Sequence variants of a minibinder against a Corynebacterium N-acetyltransferase

A histidine on one of the target's helices is the landmark of this site: in the starting model it hydrogen bonds to the binder's backbone while a binder tyrosine rests against it. The target is an N-acetyltransferase from Corynebacterium, and the binder is a 67-residue minibinder that meets it mainly through β-strands. All structures here are computed, and each verdict on binding is a prediction drawn from a modeled interface, not a measurement.

Target sequence: MSDNTENQSSSYDPNRITHIRPERPAEVGVINALVMQAFADNPGGDGHQSFMVEKLRDAGQLTFSFVSINEGRPVGHVSVLPVTVTTDQGKTEISDVYAIGPVAVLPDLQDAGQGAALVNHAVGALHGLGAKAVVAYGYEDFFSRFGFTQAEGLEFPAGDSAKLQILNLTEDELTSGTVTYPEAFEAAL

Starting binder: MVTVDIEKEGDDYAGNVRVEDENGVQTIYYAYITQHEDPDVLTLYYLYYDSAKKKFVIVKVTVTLKQ

The two are predicted to dock like this:
């Protein structure tokens, strides 16, 4: 007989995030460390993602910067940045296109669905902002889980166009153009 | 069944949308929250996977703060 009622015990799950919210000015250093840790699979790991986020912030190009909170602490981060889409040989600019940048989750928590929660939050924010479309570069298996598909018809000269994915947020879908990310992102490719 | 928990942190709102299906299985969405034109109303956005349509849709929920 025993057993099982302890599984219905107290409410707190230590791996559960309580909410996602905008970054605060005092958290810049913690966010930089978090991003570095999330992408440091090997010794001497890549600090480019943390520097990219910092440079986007300094340039006023960090459209959204959200943290996921566990036990009162940031444990994940997602960045959102504007992109430029041009047609007609650069003569026409299509507005309201954004990208999801680095998605960072502390290594101990990466298998708990927090990356998905962060992307979900960012897409919701972009819809609320009136964004036409959202793009993402690389990590195709991850982003495809959220309805992103290869951005056929879009060119990305600074990188590999085949790695660019898109999620259209309006009925007027983005089907052609040249995509340019901010310098801070392209320099880190 | 849909339950919305909202908390104010400084000038920001944070909220979770808990969706329970007919089998008692819960999914939690950490929705983006913004203020509606009416200051007593919040708008929540989250991305929902519609298994019948096999695609993601954006769900918009409005919540009144009064009462």
């Amino acid at each position: 007989m025993s057993d099982n009622t302890e599984n219905q015990s107290s409410s707190y799950d230590p791996n559960r995030i309580t909410h996602i919210r905008p970054e605060r000015p005092a958290e810049v250093g913690v966010i930089n460390a978090l991003v570095m840790q999330a992408f440091a699979d090997n010794p001497g790991g890549d600090g480019h993602q943390s520097f990219m986020v910092e440079k986007l912030r300094d340039a006023g190009q960090l459209t959204f910067s959200f943290v996921s909170i566990n036990e009162g602490r940031p444990v994940g981060h997602v960045s959102v940045l504007p992109v430029t889409v041009t047609t007609d040989q650069g003569k026409t600019e299509i507005s309201d296109v954004y990208a999801i940048g680095p998605v960072a989750v502390l290594p101990d928590l990466q298998d708990a669905g927090q990356g998905a929660a962060l992307v979900n939050h960012a897409v919701g924010a972009l819809h609320g902002l009136g964004a036409k479309a959202v793009v993402a570069y690389g990590y195709e298996d991850f982003f495809s889980r959220f309805g992103f598909t290869q951005a056929e018809g879009l060119e990305f000269p600074a990188g590999d166009s085949a790695k660019l994915q898109i999620l259209n947020l309006t009925e007027d879908e983005l089907t052609s153009g040249t995509v340019t990310y901010p310098e801070a992102f392209e320099a880190a490719l | 069944m849909v339950t919305v928990d909202i908390e104010k942190e400084g000038d920001d709102y944070a909220g979770n949308v808990r969706v329970e299906d007919e089998n008692g299985v819960q999914t939690i969405y950490y929705a983006y929250i913004t203020q509606h034109e009416d200051p007593d109303v919040l708008t929540l956005y989250y991305l929902y996977y519609d298994s019948a349509k096999k695609k993601f849709v954006i769900v918009k929920v409005t919540v009144t703060l009064k009462q």

That histidine is the target's H121. Its helix, which also carries N120, V123, G124, H127 and G128, faces the binder's Y32, Y45, L47 and I58. Beside it, the target's strand from T18 to R21 meets the binder's E9, A14 and N16, and binder Y30 spans strand and helix. Each design below is made from the running best and compared with it, beginning with the starting binder.

1. Y30→S is predicted to bind more weakly. From a binder loop, the tyrosine lies against the target's I17 through I20 and A117, hydrogen bonds to the I17 backbone, and bonds to H121 through its own backbone. The serine variant has no reliable modeled pose, but a reasonable inference is that so short a side chain leaves too much of this surface uncovered.

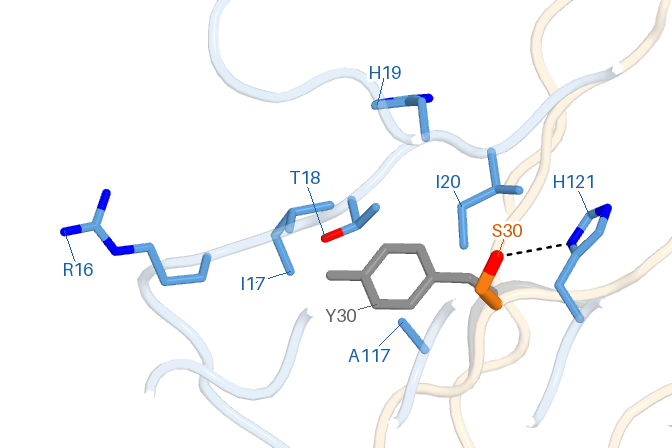
Y30→S beside target I17, H19, I20 and H121, with the old side chain in gray, the new one in orange and target residues in blue. Dashes in these pictures mark polar contacts in a single prediction; the text follows the consensus of the predictions, so the two can differ.

2. Y30→N/L47→G leaves predicted binding about the same and is not kept. Binder N30 hydrogen bonds to the target's T18 backbone, touches I20 and retains the backbone bond to H121. On binder strand 5, L47 had contacted target V123 and made a backbone bond to N120, whereas glycine only grazes N120. The binder shifts, bringing its Y32 onto target F64 and its Y49 onto R145 while its N16 and A31 lose their hydrogen bonds, so gains and losses may cancel.

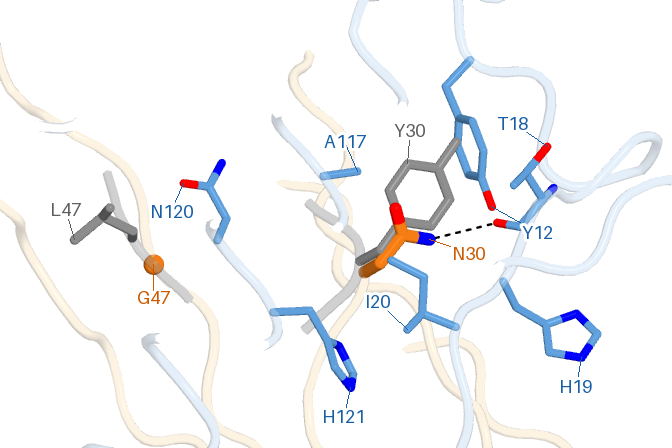
Y30→N/L47→G with target T18, I20, N120 and H121.

3. Y30→E/L47→G/I58→T gives a predicted loss. Besides changing positions 30 and 47, it replaces the strand 6 isoleucine that leans on target H127. The variant cannot be placed with confidence. Partly burying a charge near target I17 and I20 could be costly, but that effect is not separated from the other mutations.

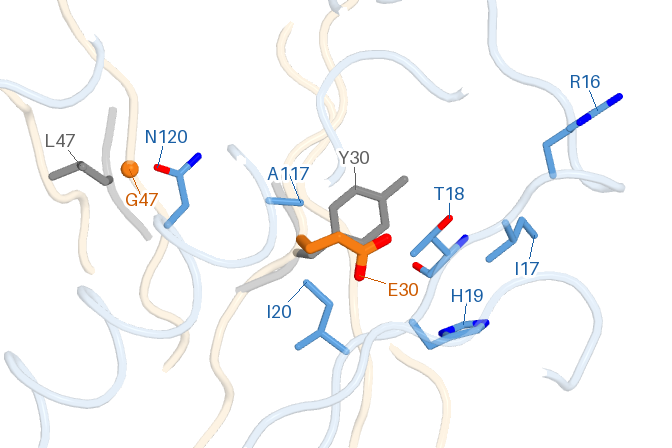
Y30→E and L47→G near target I17, I20, A117 and N120.

4. V2→I/E9→I/I33→L is predicted to impair binding severely, and no dependable pose emerges. E9, on binder strand 1, had hydrogen bonded to target H19 and formed salt bridges with R21 and R24, none of which isoleucine can do. Binder V2 and I33 have no consistent target contact, though changing them might disturb the binder's own packing. The loss cannot be assigned to any one mutation.

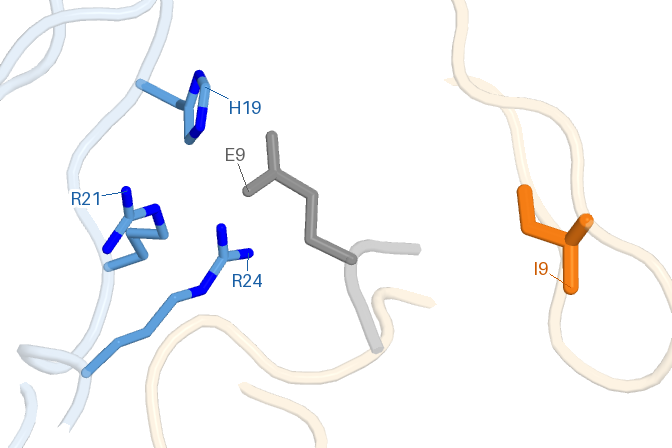
E9→I, laid onto the earlier design's pose, with target H19, R21 and R24.

5. Y32→L brings a large predicted loss. On binder strand 4, the tyrosine covers the target's F66, H121, G124 and A125. Glycine and alanine leave a low patch on a helix where a flat ring can lie close, here with aromatic neighbors alongside. The leucine variant has no convincing pose, and its shorter, branched side chain probably cannot reproduce that fit.

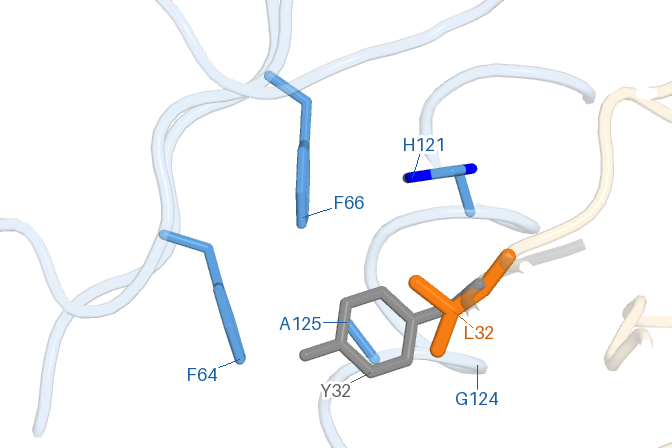
Y32→L facing target F66, H121, G124 and A125.

6. L47→P/I58→L is predicted to bind much more weakly, with its placement left uncertain. The original residues touch target V123 and H127 respectively, and the L47 backbone bonds to target N120. Proline lacks an amide hydrogen and fits poorly in most strands, which makes it the likelier cause, although the leucine at 58 may contribute.

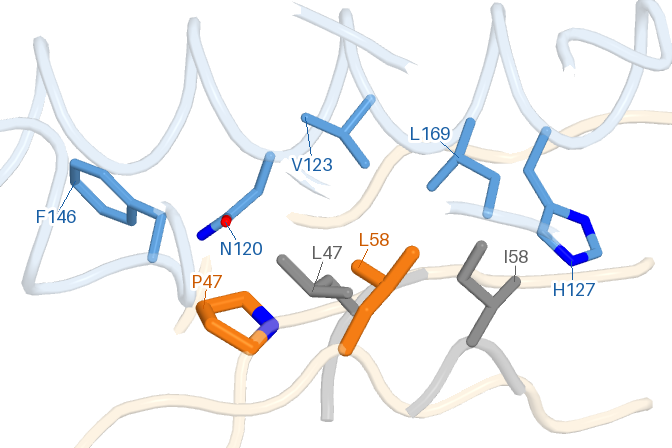
L47→P/I58→L with target N120, V123 and H127.

7. Y45→E/I58→Y is predicted to impair binding. Y45, on binder strand 5, lies over the target's G124, H127 and G128, and binder I58 also meets H127. There is no trustworthy pose to inspect. Glutamate may cover the glycine patch poorly, or the larger residue at 58 may crowd H127.

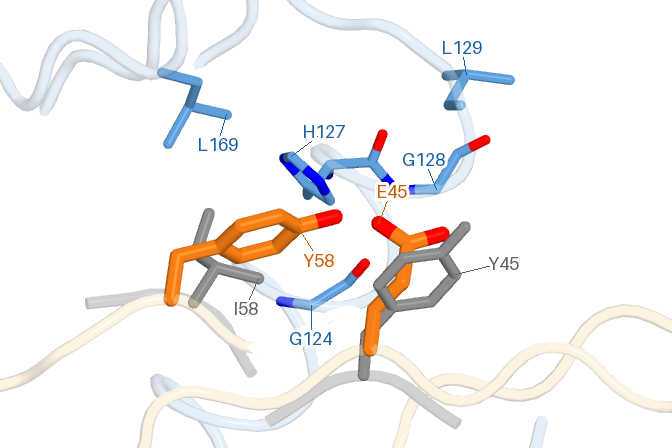
Y45→E/I58→Y, overlaid on the earlier design's pose, near target G124, H127 and G128.

8. N16→W makes essentially no difference to predicted binding, so the starting binder remains the running best. The asparagine on binder strand 2 hydrogen bonds to the target's T18 backbone, while tryptophan merely brushes I17. This suggests that the bond is dispensable and that the big ring finds little to rest on.

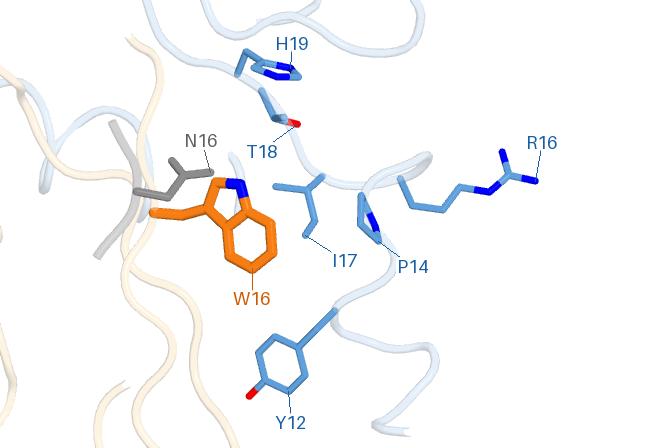
N16→W beside target I17 and T18.

9. A14→S/Y32→A produces a large predicted loss and no well-defined complex. A14, on binder strand 2, sits against target H19, and serine makes that spot more polar. Alanine at 32 removes the ring from target F66 and the helix. Given design 5, losing the ring could be enough, and the serine's share is unknown.

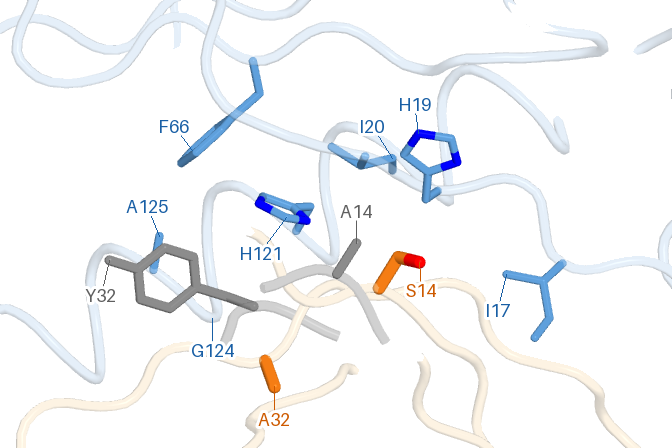
A14→S/Y32→A with target H19, F66, H121 and G124.

10. Y30→L is predicted to bind much more tightly and becomes the running best. Leucine gives up the hydrogen bond to the target's I17 backbone but still contacts I17, H19 and I20, and its backbone still bonds to H121. The pose shifts, so that binder D12 meets target H19 and R21, and binder L47 reaches L167. Binder E9 loses its salt bridge to R21, and binder N16 and A31 lose their hydrogen bonds. A compact nonpolar side chain apparently lets the binder seat itself in a way that outweighs those polar contacts.

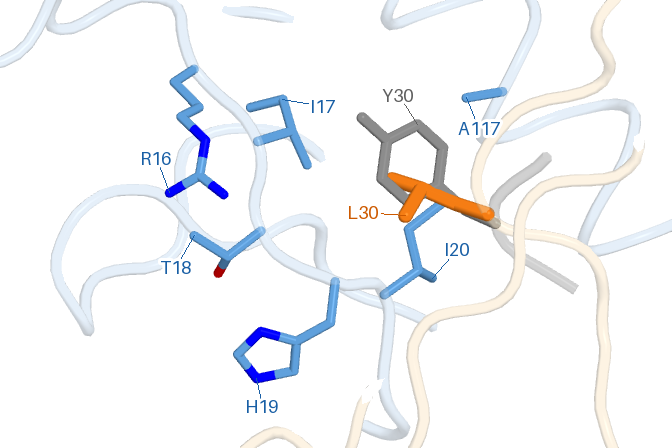
Y30→L among target I17, H19, I20 and A117.

11. K60→L is predicted to impair binding sharply. The lysine, on binder strand 6, makes only glancing contact with target H127, and the leucine variant has no reliable pose. The contacts do not explain a loss of this size.

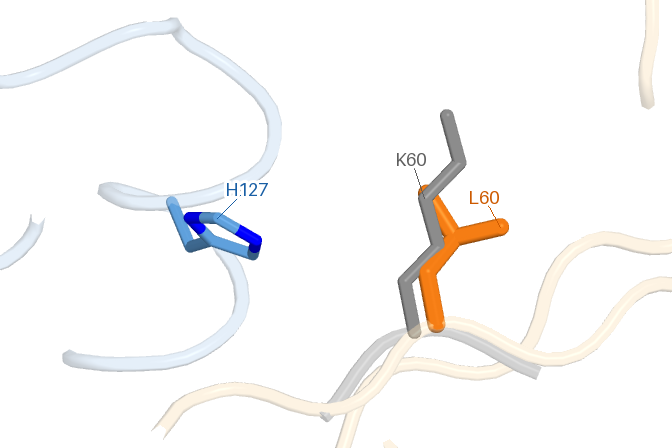
K60→L, laid onto the earlier design's pose, next to target H127.

12. E9→I/D12→E/V59→D yields a large predicted gain, and all three mutations are carried forward. In the running best, binder E9 simply rests on target H19, and isoleucine extends that contact to T18. Binder E12 keeps the aspartate's contacts with H19 and R21, while D59 on strand 6 just reaches target H127, where valine had no steady contact. Elsewhere, binder I28 meets N120 and I58 meets V123, and L47 loses its backbone bond to N120. Better nonpolar packing on the target strand is plausible, but E9→I was also part of the large loss in design 4, so the accompanying mutations or the pose seem to matter.

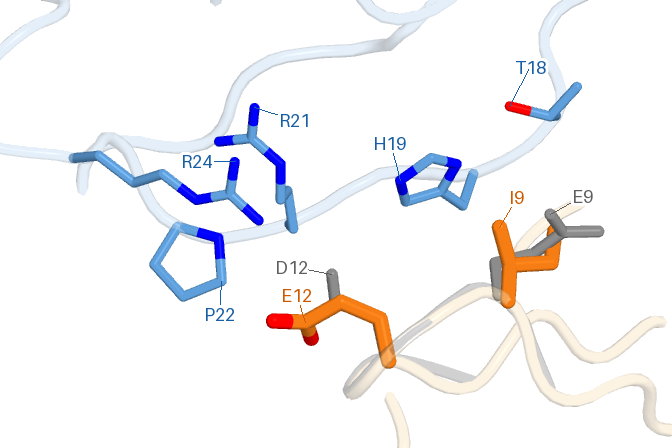
E9→I and D12→E against target T18, H19 and R21.

13. With Y29→H, predicted binding is about level and the running best stands. This residue on binder strand 3 faces the target's N-terminal segment, where tyrosine touches S9 and histidine touches Y12. One peripheral contact seems to replace another of similar worth.

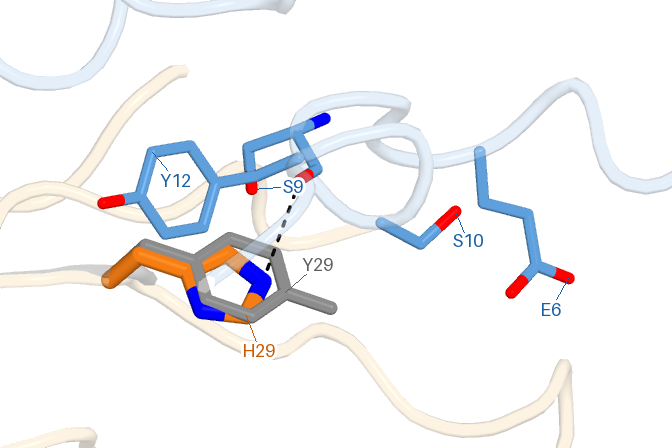
Y29→H near target S9 and Y12.

14. Y29→R/I58→A is predicted to improve binding and becomes the running best. Arginine trades the contact with target S9 for a salt bridge to D111, although it also comes near the positive charge of target R16. Alanine at 58 keeps target H127 but gives up V123 and L169, and binder L47 picks up V123. The salt bridge is an appealing explanation, but neither mutation is tested alone.

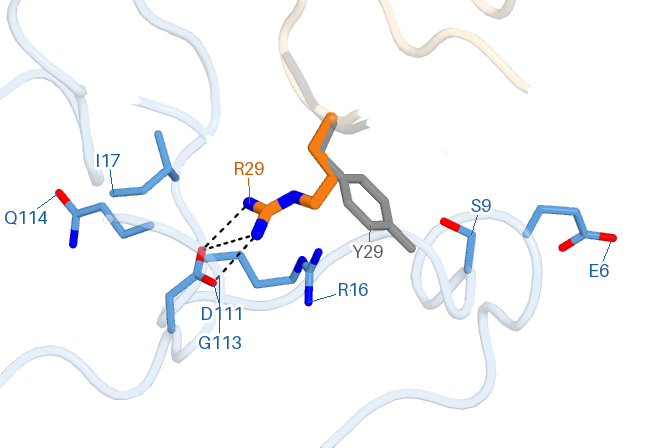
Y29→R with target S9, R16 and D111.

15. A31→Q is predicted to bind far more weakly. The alanine in the binder loop only skims target H121, and glutamine adds no more than a light touch on N120. Its binder neighbors change more: R29 loses its salt bridge to D111 and its proximity to R16, and L30 loses contact with H19. The longer side chain seems to unsettle the loop while offering little in return.

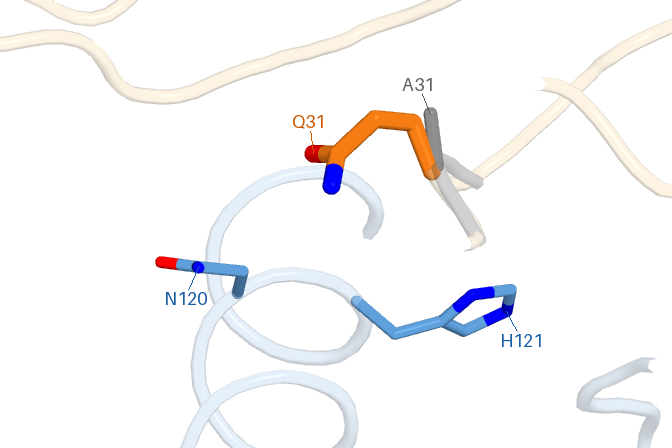
A31→Q beside target N120 and H121.

16. I28→Y results in a predicted loss. Isoleucine on binder strand 3 sits against target N120, which tyrosine hardly touches. Binder A31 regains its backbone bond to H121, evidently without making up the difference. The branched aliphatic side chain probably fits this spot better than a long ring.

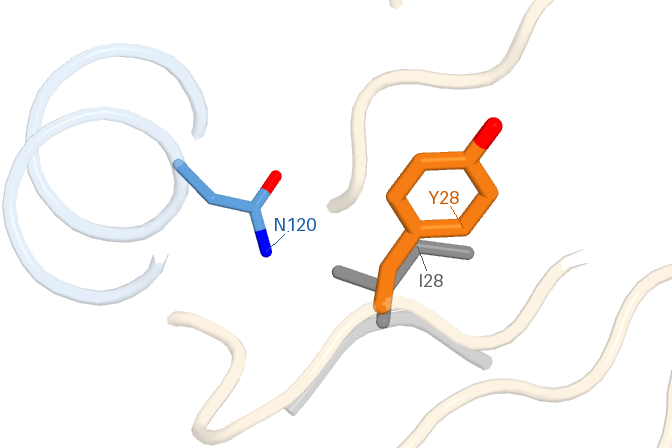
I28→Y next to target N120.

17. E12→Y/I28→T/K55→H is predicted to impair binding greatly. In the running best, binder E12 lies against target H19 and R21, I28 meets N120, and K55 on strand 6 forms a salt bridge with target E171. The variant has no settled pose. It removes an acid beside an arginine, shrinks a nonpolar contact and swaps lysine for a mostly neutral histidine, any of which could contribute.

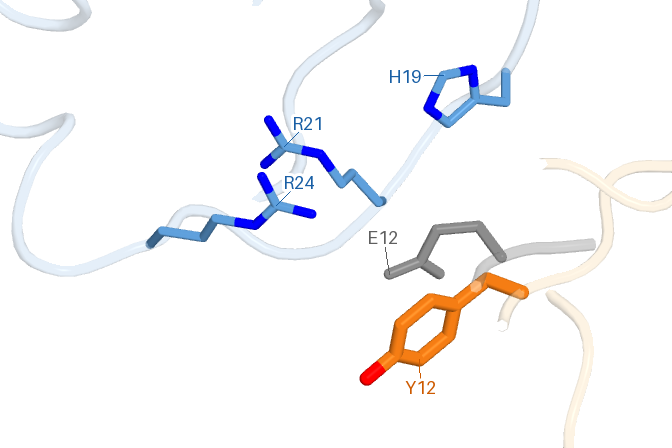
E12→Y, overlaid on the earlier design's pose, with target H19, R21 and R24.

18. R29→Y/L47→Y/A58→S gives a large predicted loss, and the complex cannot be modeled with confidence. Tyrosine at 29 cannot form the salt bridge to target D111, and serine adds a hydroxyl near target H127. Binder L47 had been nestled among target V123, F146 and L167, where tyrosine may be too large. Since earlier running bests carried Y29, crowding at 47 is a reasonable suspect, though it is not isolated.

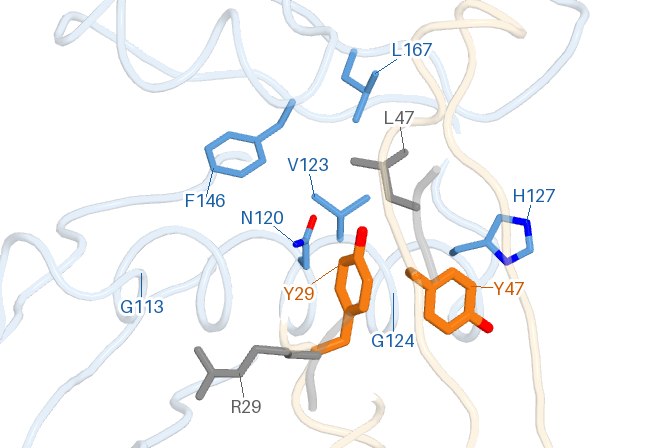
R29→Y and L47→Y with target G113, V123, F146 and L167.

The best design overall is design 14, which carries E9→I/D12→E/Y29→R/Y30→L/I58→A/V59→D relative to the starting binder. It is predicted to bind much more tightly than the start, and its interface is modeled with confidence.

Final binder: MVTVDIEKIGDEYAGNVRVEDENGVQTIRLAYITQHEDPDVLTLYYLYYDSAKKKFVADKVTVTLKQ

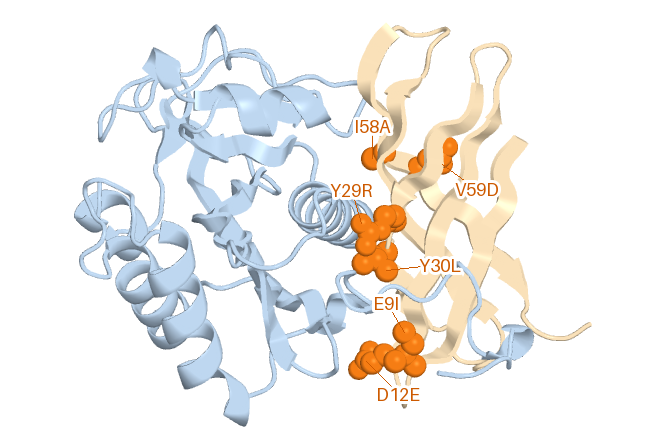
The whole final complex, with the target in pale blue, the binder in pale orange and the side chains that differ from the start as orange spheres.

Against this target, the predictions favor flat rings on the helix and compact nonpolar side chains beside them. The clearest evidence comes from single mutations, which support tyrosine at binder position 32, over target F66, H121, G124 and A125, and leucine at 30, against I17, H19, I20 and A117. They also favor isoleucine over tyrosine at 28, alanine over glutamine at 31 and, for reasons the contacts do not show, lysine over leucine at 60.

With less certainty, because they changed only alongside other positions, the predictions favor binder Y45 over the target's glycine patch, L47 among V123, F146 and L167, a small A58 beside H127, and I9 and E12 around H19. At the edges, the favored design pairs binder R29 with target D111 and binder K55 with E171. Binder F56 covers target F146 and G147 but is never varied.

The predictions argue against removing the ring at 32, shrinking 30 to serine, or adding bulk at 28 or 31, and more tentatively against proline or tyrosine at 47 and glutamate at 30 or 45. They appear to reward fit more than individual hydrogen bonds, since both large predicted gains come with hydrogen bonding given up.